# Fitting an antibody to the helices of ESAT-6

A helical surface that mixes greasy side chains with charged ones poses a chemical problem: a binder has to cover the first kind without burying the second away from water or a partner. Our target, the type VII secretion system (Wss) protein ESAT-6 from Actinomycetes, presents such a surface to an antibody Fv.

Target sequence: MTTPAELDAKAARLREIASDLRKEATAVTGLLSGVKDLHDDQTWQGPVATEFSGTLTGWKSRIDGAQQAILDAAATFDKDANNLETQAGDQRREEKDKEEKEKGPK

Starting Fv: VH: EVQLVQSGAEVKKPGSSVKVSCKASGYDVFFSVIHWVRQAPGQGLEWIGEIGLLSGDTNYNQKFKDRATLTVDKSTSTAYMELSSLRSEDTAVYYCAREDIRRLPPGGLDIWGQGTLVTVSS VL: DIQMTQSPSSVSASVGDRVTITCKASQGILGFLAWYQQKPGKSPKLLIYADHNLQSGVPSRFSDSGSGTDFTLTISSLQPEDFATYFCQQTFSKPYTFGGGTKVEIK

Computed backbone of the complex, before any changes:
């Protein structure tokens, strides 16, 4: 049986994971924007430059989709953490109510 | 598919430093945290630290914090581990390994480099 | 730091045997455990990650069980390619420490 303290510890770990996911997902946008800006300066043209731009666009599209999925997962982990914290609070309240009943009638 | 290719074996004198590279390649490399793990001869595995390949965010095992430096070159998708003030007990195979941040639930190092033997001898 | 204690340090077994390997954490890790297989001269290979999940491409004869501090890796029917050293790793709290390893040898 999972204790309230263990539920809170799991919730804290899930929030840490969500925070780490957001840091990495956000960093992707900055990197790709920087590479695109250098390419778009138009100092480099021709078949090789065109092929590089097409490759970058394909990577950006895949990465944008994966980035959104990761941000959604981070939100889900925060929601799960909230649920675990609520569950821990409920268990603590139930335990306290039970202790008061046993102490009071006797 | 992600691959991790490490730099070659090194022989170092006590008191010197070593810098091991770990080049990540593949379409999914952008969503990787690179972990560094070492294995002394005949010994188990020891976690050194981690670095986000794009964020550059680091976490170190406190045992190594004063001697280990993890860095990334984002333009080449290459992670580096530098270990200073080398001693004979630092002789080990050093691995880089990837954690996929898209994995649910998280955890687990699903792709490993081939390892880099670092030998510290006088 | 969370200490990970593996037992046994080695086991001799025959092809077809059921093999179990135990990993104990010095405090609760809430299912954040990974298992790795390592053959001589090779890098570790991920078998199982958090919440008893089998890594893609790993045979179904590998599974783990347990919770809290006590975890067990099971190989239901040992195959010739399974003779290796196995490590657990907790992935709950940094530093992400490993167990000392269990060598599975041919009998």
């Amino acid at each position: 049986m999972t204790t309230p303290a263990e539920l809170d510890a799991k919730a804290a770990r899930l929030r840490e994971i969500a925070s780490d996911l957001r840091k990495e997902a956000t960093a992707v946008t900055g990197l790709l924007s920087g590479v695109k800006d250098l390419h778009d300066d138009q100092t480099w043209q021709g078949p090789v430059a065109t092929e590089f731009s097409g490759t970058l666009t394909g990577w950006k599209s895949r990465i944008d989709g994966a980035q959104q999925a990761i941000l959604d997962a981070a939100a889900t982990f925060d929601k799960d953490a909230n649920n675990l914290e609520t569950q821990a609070g409920d268990q603590r309240r139930e335990e306290k109510d039970k202790e008061e009943k046993e102490k009071g009638p006797k | 598919e992600v691959q991790l290719v490490q730099s070659g074996a090194e022989v170092k004198k006590p008191g010197s430093s070593v810098k091991v590279s770990c080049k990540a390649s593949g379409y999914d490399v952008f969503f990787s945290v690179i972990h560094w793990v070492r294995q002394a001869p005949g010994q188990g595995l020891e976690w050194i630290g981690e670095i986000g390949l794009l964020s550059g965010d680091t976490n170190y095992n406190q045992k190594f914090k004063d001697r280990a430096t993890l860095t990334v070159d984002k333009s080449t998708s290459t992670a580096y581990m530098e270990l200073s003030s080398l001693r004979s007990e630092d002789t080990a195979v050093y691995y880089c390994a990837r954690e996929d941040i898209r994995r649910l639930p998280p955890g687990g190092l699903d792709i490993w480099g081939q390892g880099t033997l670092v030998t510290v001898s006088s | 730091d969370i200490q990970m204690t593996q037992s046994p340090s080695s086991v001799s077994a025959s092809v077809g045997d059921r093999v179990t390997i135990t990993c104990k954490a010095s405090q609760g890790i809430l299912g954040f455990l990974a298992w790795y297989q390592q053959k001589p001269g090779k890098s570790p290979k991920l078998l199982i990650y958090a919440d008893h999940n089998l890594q893609s491409g790993v045979p179904s004869r590998f599974s783990d069980s347990g919770s809290g501090t006590d975890f067990t890796l099971t190989i239901s029917s040992l195959q010739p390619e399974d003779f290796a050293t196995y490590f657990c790793q907790q992935t709950f709290s940094k530093p992400y420490t490993f167990g000392g390893g269990t060598k599975v040898e041919i009998k």

The prefixes H: and L: mark the antibody's heavy and light chains, and unprefixed residues belong to the target. Numbering is sequential along each chain. Every structure and binding outcome here is computed by a prediction model, not measured. Each round makes replacements in the baseline, the best design so far.

## Round 1

Problem: What does H:F30E/H:I101W do to two hydrophobic heavy-chain contacts?

Solution: It gives a poorer predicted binder. In the baseline, H:Phe30 rests on Leu31 and Ile63, and H:Ile101 on Glu24 and Ile70. The variant has no reliable pose, so misplaced charge and excess bulk are only possible explanations.

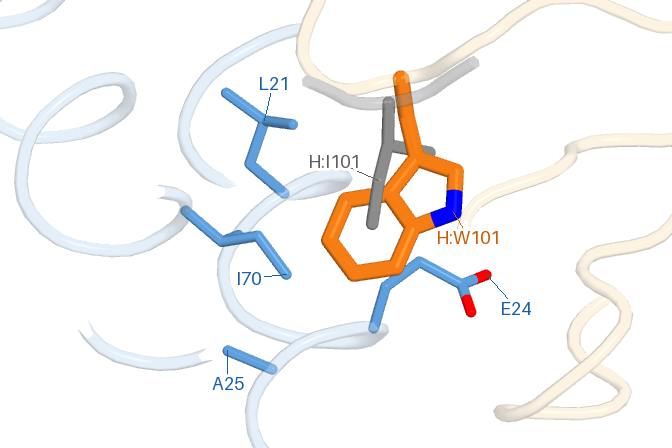
H:I101W near Leu21, Glu24 and Ile70, with the old side chain gray, the new one orange and target residues blue. These views use one predicted model apiece and draw its polar contacts as dashes; the text follows the consensus of the predictions, so the two can differ.

## Round 2

Problem: How does H:D28Y/H:P106W/L:T91D/L:F92Q fare?

Solution: This is a poorer predicted binder, with an uncertain placement. H:Pro106 originally lies against Ile17 and Phe77, while both light-chain positions make backbone hydrogen bonds to Arg13. Tryptophan may crowd the proline's spot, but the four effects cannot be separated.

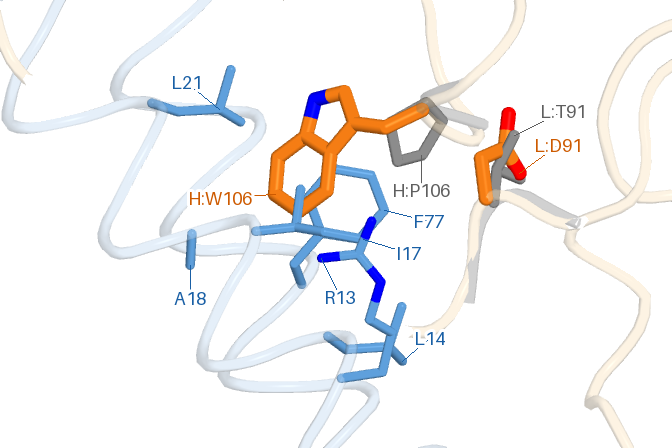
H:P106W/L:T91D laid onto the baseline pose, near Arg13, Ile17 and Phe77.

## Round 3

Problem: What comes of enlarging four side chains with H:G52N/H:L54Y/H:I101Y/L:F32W?

Solution: A poorer predicted binder results, so the start remains the baseline. There, H:Leu54 covers Val28 and Leu31, H:Ile101 meets Glu24 and Ile70, and L:Phe32 meets Arg13 and Ile17. Larger rings may overfill these sites, though no dependable pose shows it.

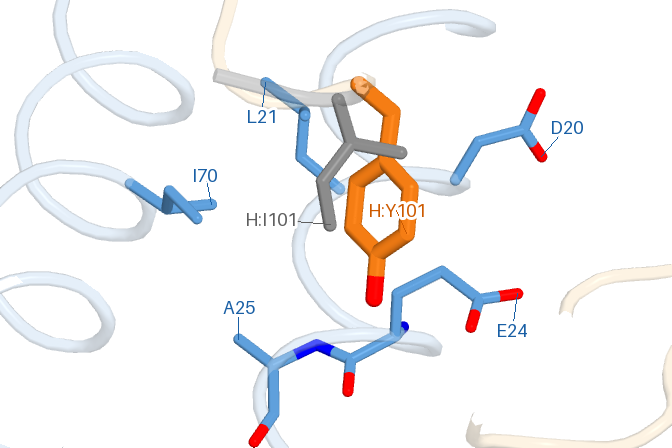
H:I101Y laid onto the baseline pose, near Leu21, Glu24 and Ile70.

## Round 4

Problem: What if two hydrophobic residues turn polar through H:V33R/L:F92Q?

Solution: The pair makes a better predicted binder and is kept. Where H:Val33 in CDR-H1 simply touched Glu24, arginine forms a salt bridge. L:Gln92 gives up the ring's packing against Ala9 and Arg13 but retains the backbone hydrogen bond. Charge pairing plausibly helps, although neither replacement is tested alone.

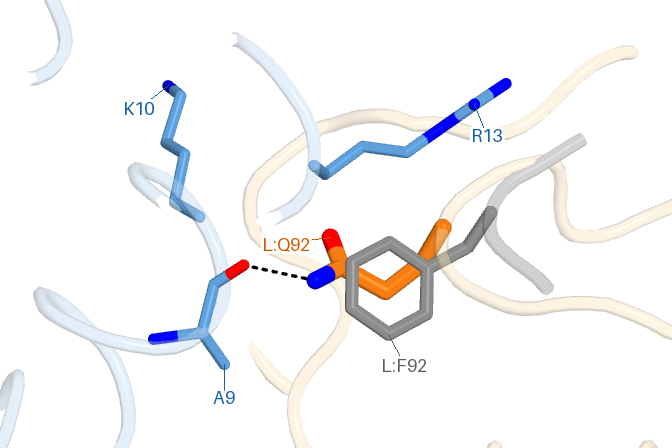
L:F92Q beside Ala9, Lys10 and Arg13.

## Round 5

Problem: What does adding a ring to CDR-H2 with H:G52Y do?

Solution: It yields a better predicted binder, the new baseline. Glycine hardly reached Glu24, whereas tyrosine lies against it. The pose shifts, bringing H:Phe30 to Ala66 and H:Phe31 to Ala69 while breaking the salt bridge from H:Asp57 to Lys23. The gain may come from the ring or the repositioning.

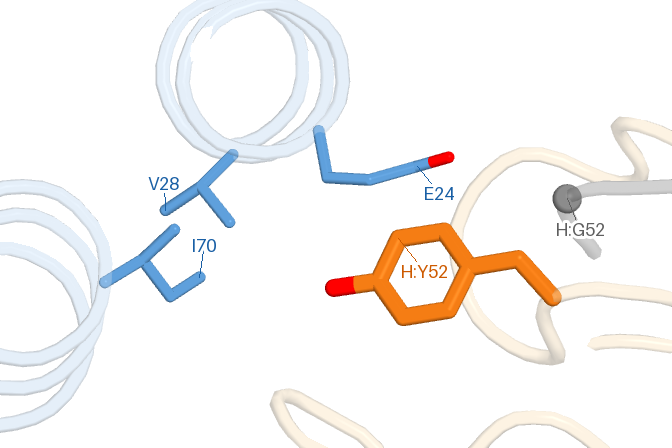
H:G52Y beside Glu24, Val28 and Ile70.

## Round 6

Problem: How does CDR-H1 respond to an acid, H:Y27D?

Solution: The variant is a poorer predicted binder. Neither residue holds a steady target contact in this pose, and H:Lys74 newly reaches Leu31. The contacts do not explain the loss.

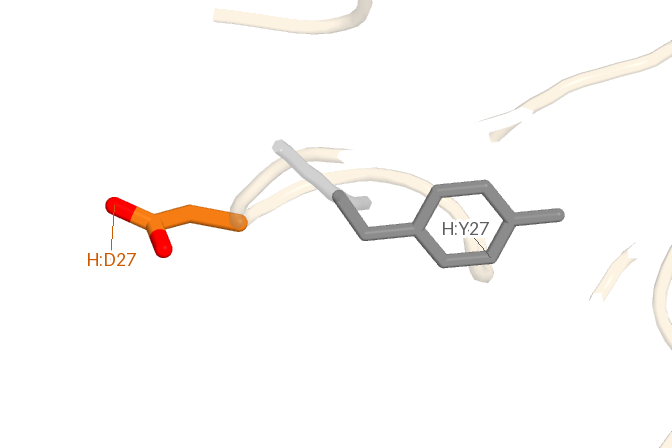
H:Y27D with the old binder laid onto the new pose and no target residue close enough to draw.

## Round 7

Problem: What happens when H:Y52R puts a positive charge near Glu24?

Solution: It is a comparable predicted binder, so tyrosine stays. Arginine leans on Glu24 as the ring did, without forming a salt bridge, which suggests that the charge adds little here.

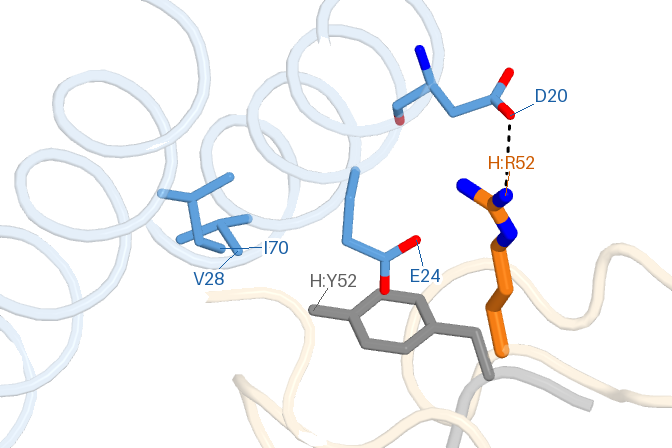
H:Y52R near Asp20, Glu24, Val28 and Ile70.

## Round 8

Problem: What does trading an acid for a ring, H:D28F, do in CDR-H1?

Solution: A poorer predicted binder emerges. Neither side chain steadily engages the target, but the pose moves: H:Tyr52 gains a hydrogen bond to Asp20, while H:Phe31 leaves Ala69 and L:Leu30 leaves Ala9. The cost may therefore be indirect.

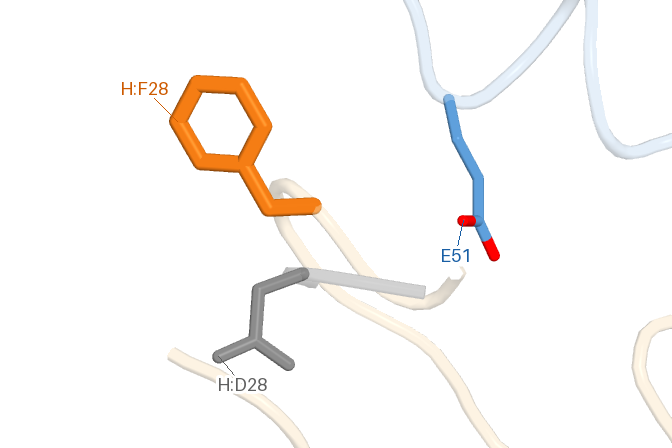
H:D28F with the target's Glu51.

## Round 9

Problem: How do the aromatic swaps H:Y52W/L:Y96F compare?

Solution: Predicted binding is about the same, and neither is kept. H:Trp52 reaches Leu21 and Ile70 as well as Glu24, while L:Phe96 loses tyrosine's faint contact with Arg13. The effects could cancel, or both be small.

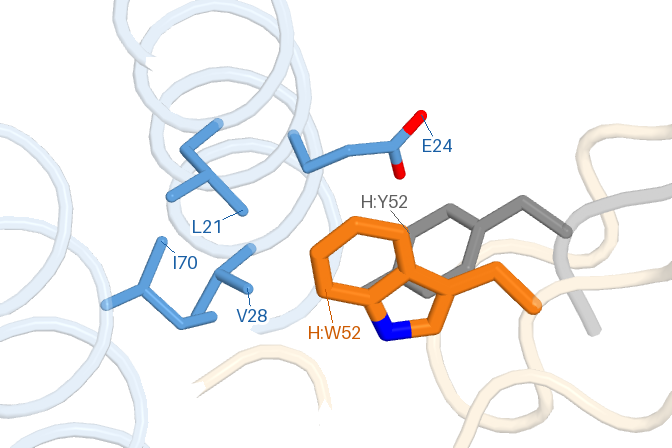
H:Y52W among Leu21, Glu24, Val28 and Ile70.

## Round 10

Problem: What follows from H:Y27I/L:Q92W?

Solution: We get a similar predicted binder, and the baseline stands. H:Ile27, like the tyrosine, has no steady partner. L:Trp92 preserves the Arg13 contacts and adds Lys10, so more packing does not necessarily bring a gain.

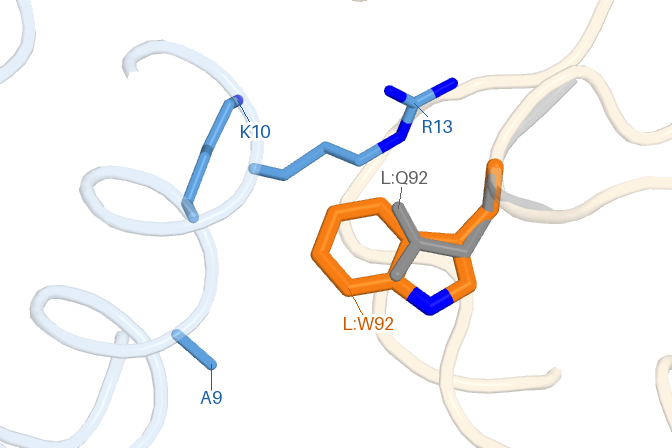
L:Q92W beside Ala9, Lys10 and Arg13.

## Round 11

Problem: What is the effect of H:R33Y/L:L30H/L:F32Y/L:T91K?

Solution: The result is a far poorer predicted binder, lacking a trustworthy pose. In the baseline, L:Leu30 covers Glu6, Ala9 and Lys10, L:Phe32 covers Lys10, Arg13 and Leu14, and H:Arg33 now only grazes Glu24. Added polarity might disturb the light chain's packing, and L:Lys91 might repel Arg13, but no cause is isolated.

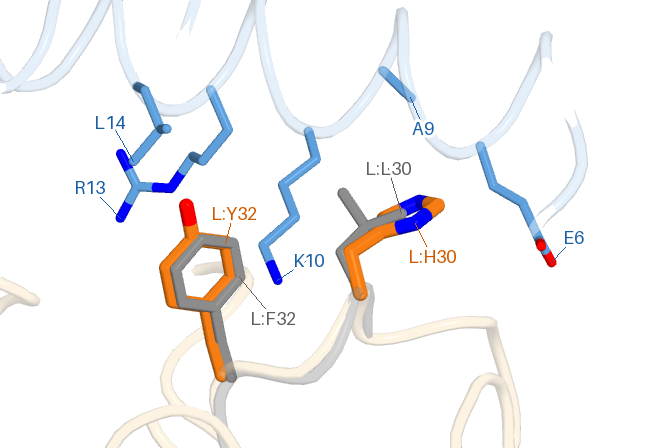
L:L30H/L:F32Y laid onto the baseline pose, near Glu6, Lys10 and Arg13.

## Round 12

Problem: What do the conservative replacements H:F31L/H:R103K bring?

Solution: Together they give a better predicted binder and carry forward. H:Leu31 keeps Ala66 and Ala69 but releases Ile70, which H:Tyr52 picks up. H:Lys103 only brushes Phe77, as arginine did, and H:Pro106 loses Leu14 and Ile17. These exchanges offer no clear reason for the gain.

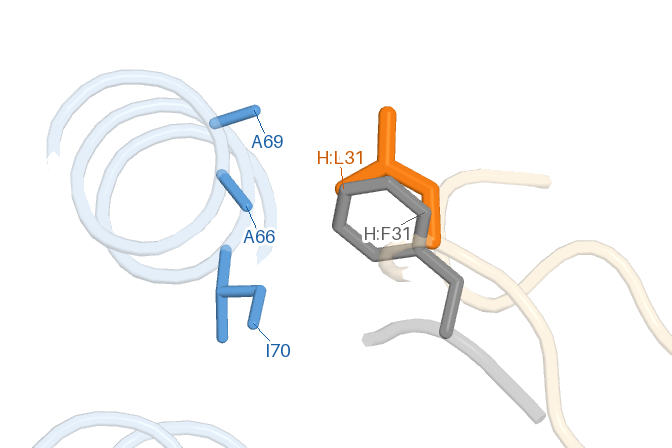
H:F31L beside Ala66, Ala69 and Ile70.

## Round 13

Problem: How does H:D28L/H:L31F/H:Y52G/L:T91D, which includes two reversions, fare?

Solution: It is a better predicted binder and becomes the baseline. In a shifted pose, H:Leu28 trades aspartate's salt bridge with Arg62, present in the preceding baseline, for contact with Trp59. H:Tyr27 settles against both of those residues. H:Phe31 spans Val28, Ile63, Ala66, Gln67 and Ile70, and L:Asp91 makes a backbone hydrogen bond to Arg13, which threonine was scarcely touching.

H:Gly52 gives up tyrosine's packing on Glu24 and Ile70, perhaps making room for H:Phe31, and an acid may suit the vicinity of Arg13. The credit belongs to the set.

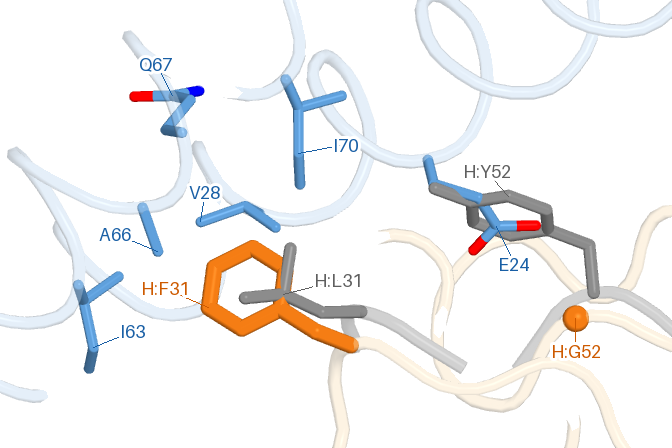
H:L31F/H:Y52G near Glu24, Val28, Ile63 and Ile70, with the old binder laid onto the new pose.

## Round 14

Problem: What does L:D91Y do next to Arg13?

Solution: This single replacement makes a far poorer predicted binder. The backbone hydrogen bond survives, and contacts even appear elsewhere, including H:Leu104 with Ala73. The side chain therefore seems to matter, through lost negative charge, added bulk or both.

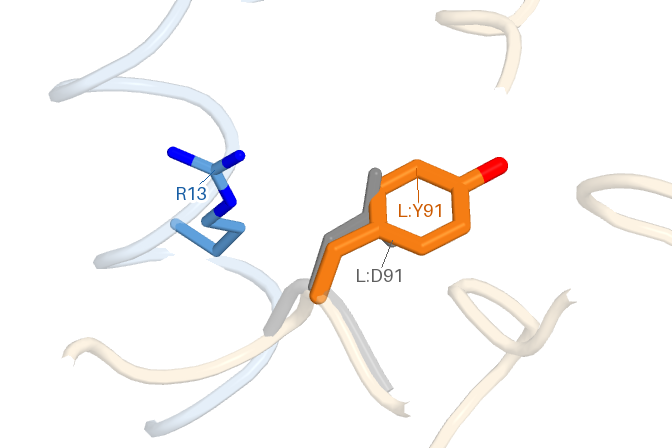
L:D91Y beside Arg13.

## Round 15

Problem: Where does L:G28F/L:D91W leave the design?

Solution: It is a poorer predicted binder and is set aside. L:Phe28 rests on Glu6, which glycine hardly reached, and L:Trp91 retains the backbone bond to Arg13. Elsewhere, H:Ile101 loses Leu21, H:Pro106 loses Phe77, and H:Glu50 approaches the like-charged Asp20. Exchanging the small acid for a ring again looks costly, though L:Phe28 may contribute.

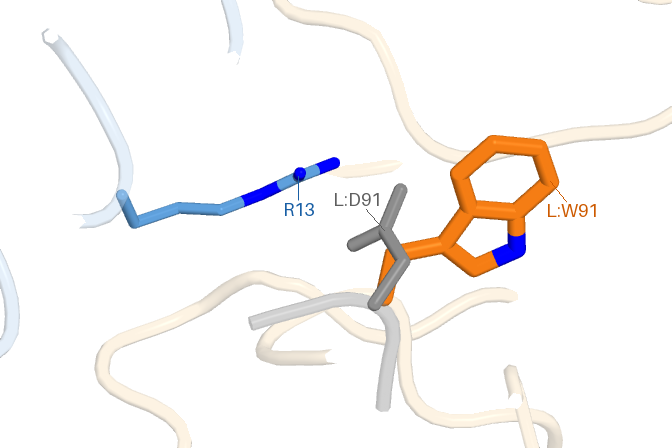
L:D91W beside Arg13.

## What this target wants

The best design comes from round 13 and is a far better predicted binder than the start, differing from it by H:D28L/H:V33R/H:R103K/L:T91D/L:F92Q.

Final Fv: VH: EVQLVQSGAEVKKPGSSVKVSCKASGYLVFFSRIHWVRQAPGQGLEWIGEIGLLSGDTNYNQKFKDRATLTVDKSTSTAYMELSSLRSEDTAVYYCAREDIRKLPPGGLDIWGQGTLVTVSS VL: DIQMTQSPSSVSASVGDRVTITCKASQGILGFLAWYQQKPGKSPKLLIYADHNLQSGVPSRFSDSGSGTDFTLTISSLQPEDFATYFCQQDQSKPYTFGGGTKVEIK

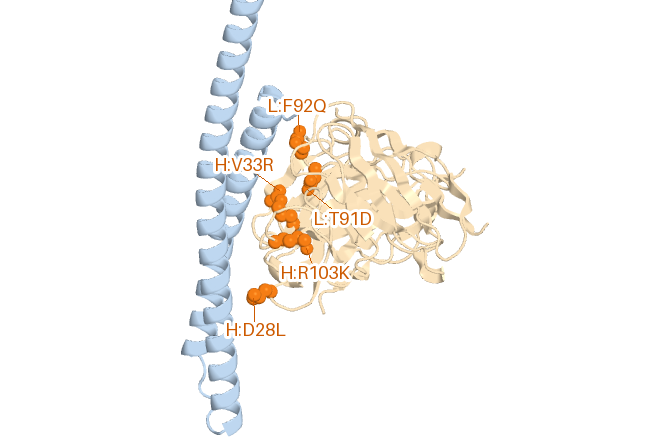
The final complex, with the target pale blue, the binder pale orange and side chains that differ from the start as orange spheres.

The predictions favor a hydrophobic CDR-H1 in this confidently modelled pose: H:Tyr27 and H:Leu28 on Trp59, with H:Phe30 and H:Phe31 across Val28, Leu31, Ile63 and Ile70. In CDR-H3, the aliphatic H:Ile101, H:Leu104 and H:Pro106 extend the cover over Ile17, Leu21 and Phe77, while L:Leu30 and L:Phe32 flank Lys10.

Around this patch, the favored design matches charges: H:Arg33 with Glu24, H:Asp57 with Lys23, L:Lys94 with Glu16, and the small acid L:Asp91 near Arg13. Heavy position 52 depends on context, since tyrosine helps in one setting but the best combination has glycine.

The predictions argue most clearly against large aromatics at light position 91. H:Y27D and H:D28F are also disfavored where tested. Big rings at heavy positions 101 and 106 deserve caution, although they appear only alongside other replacements.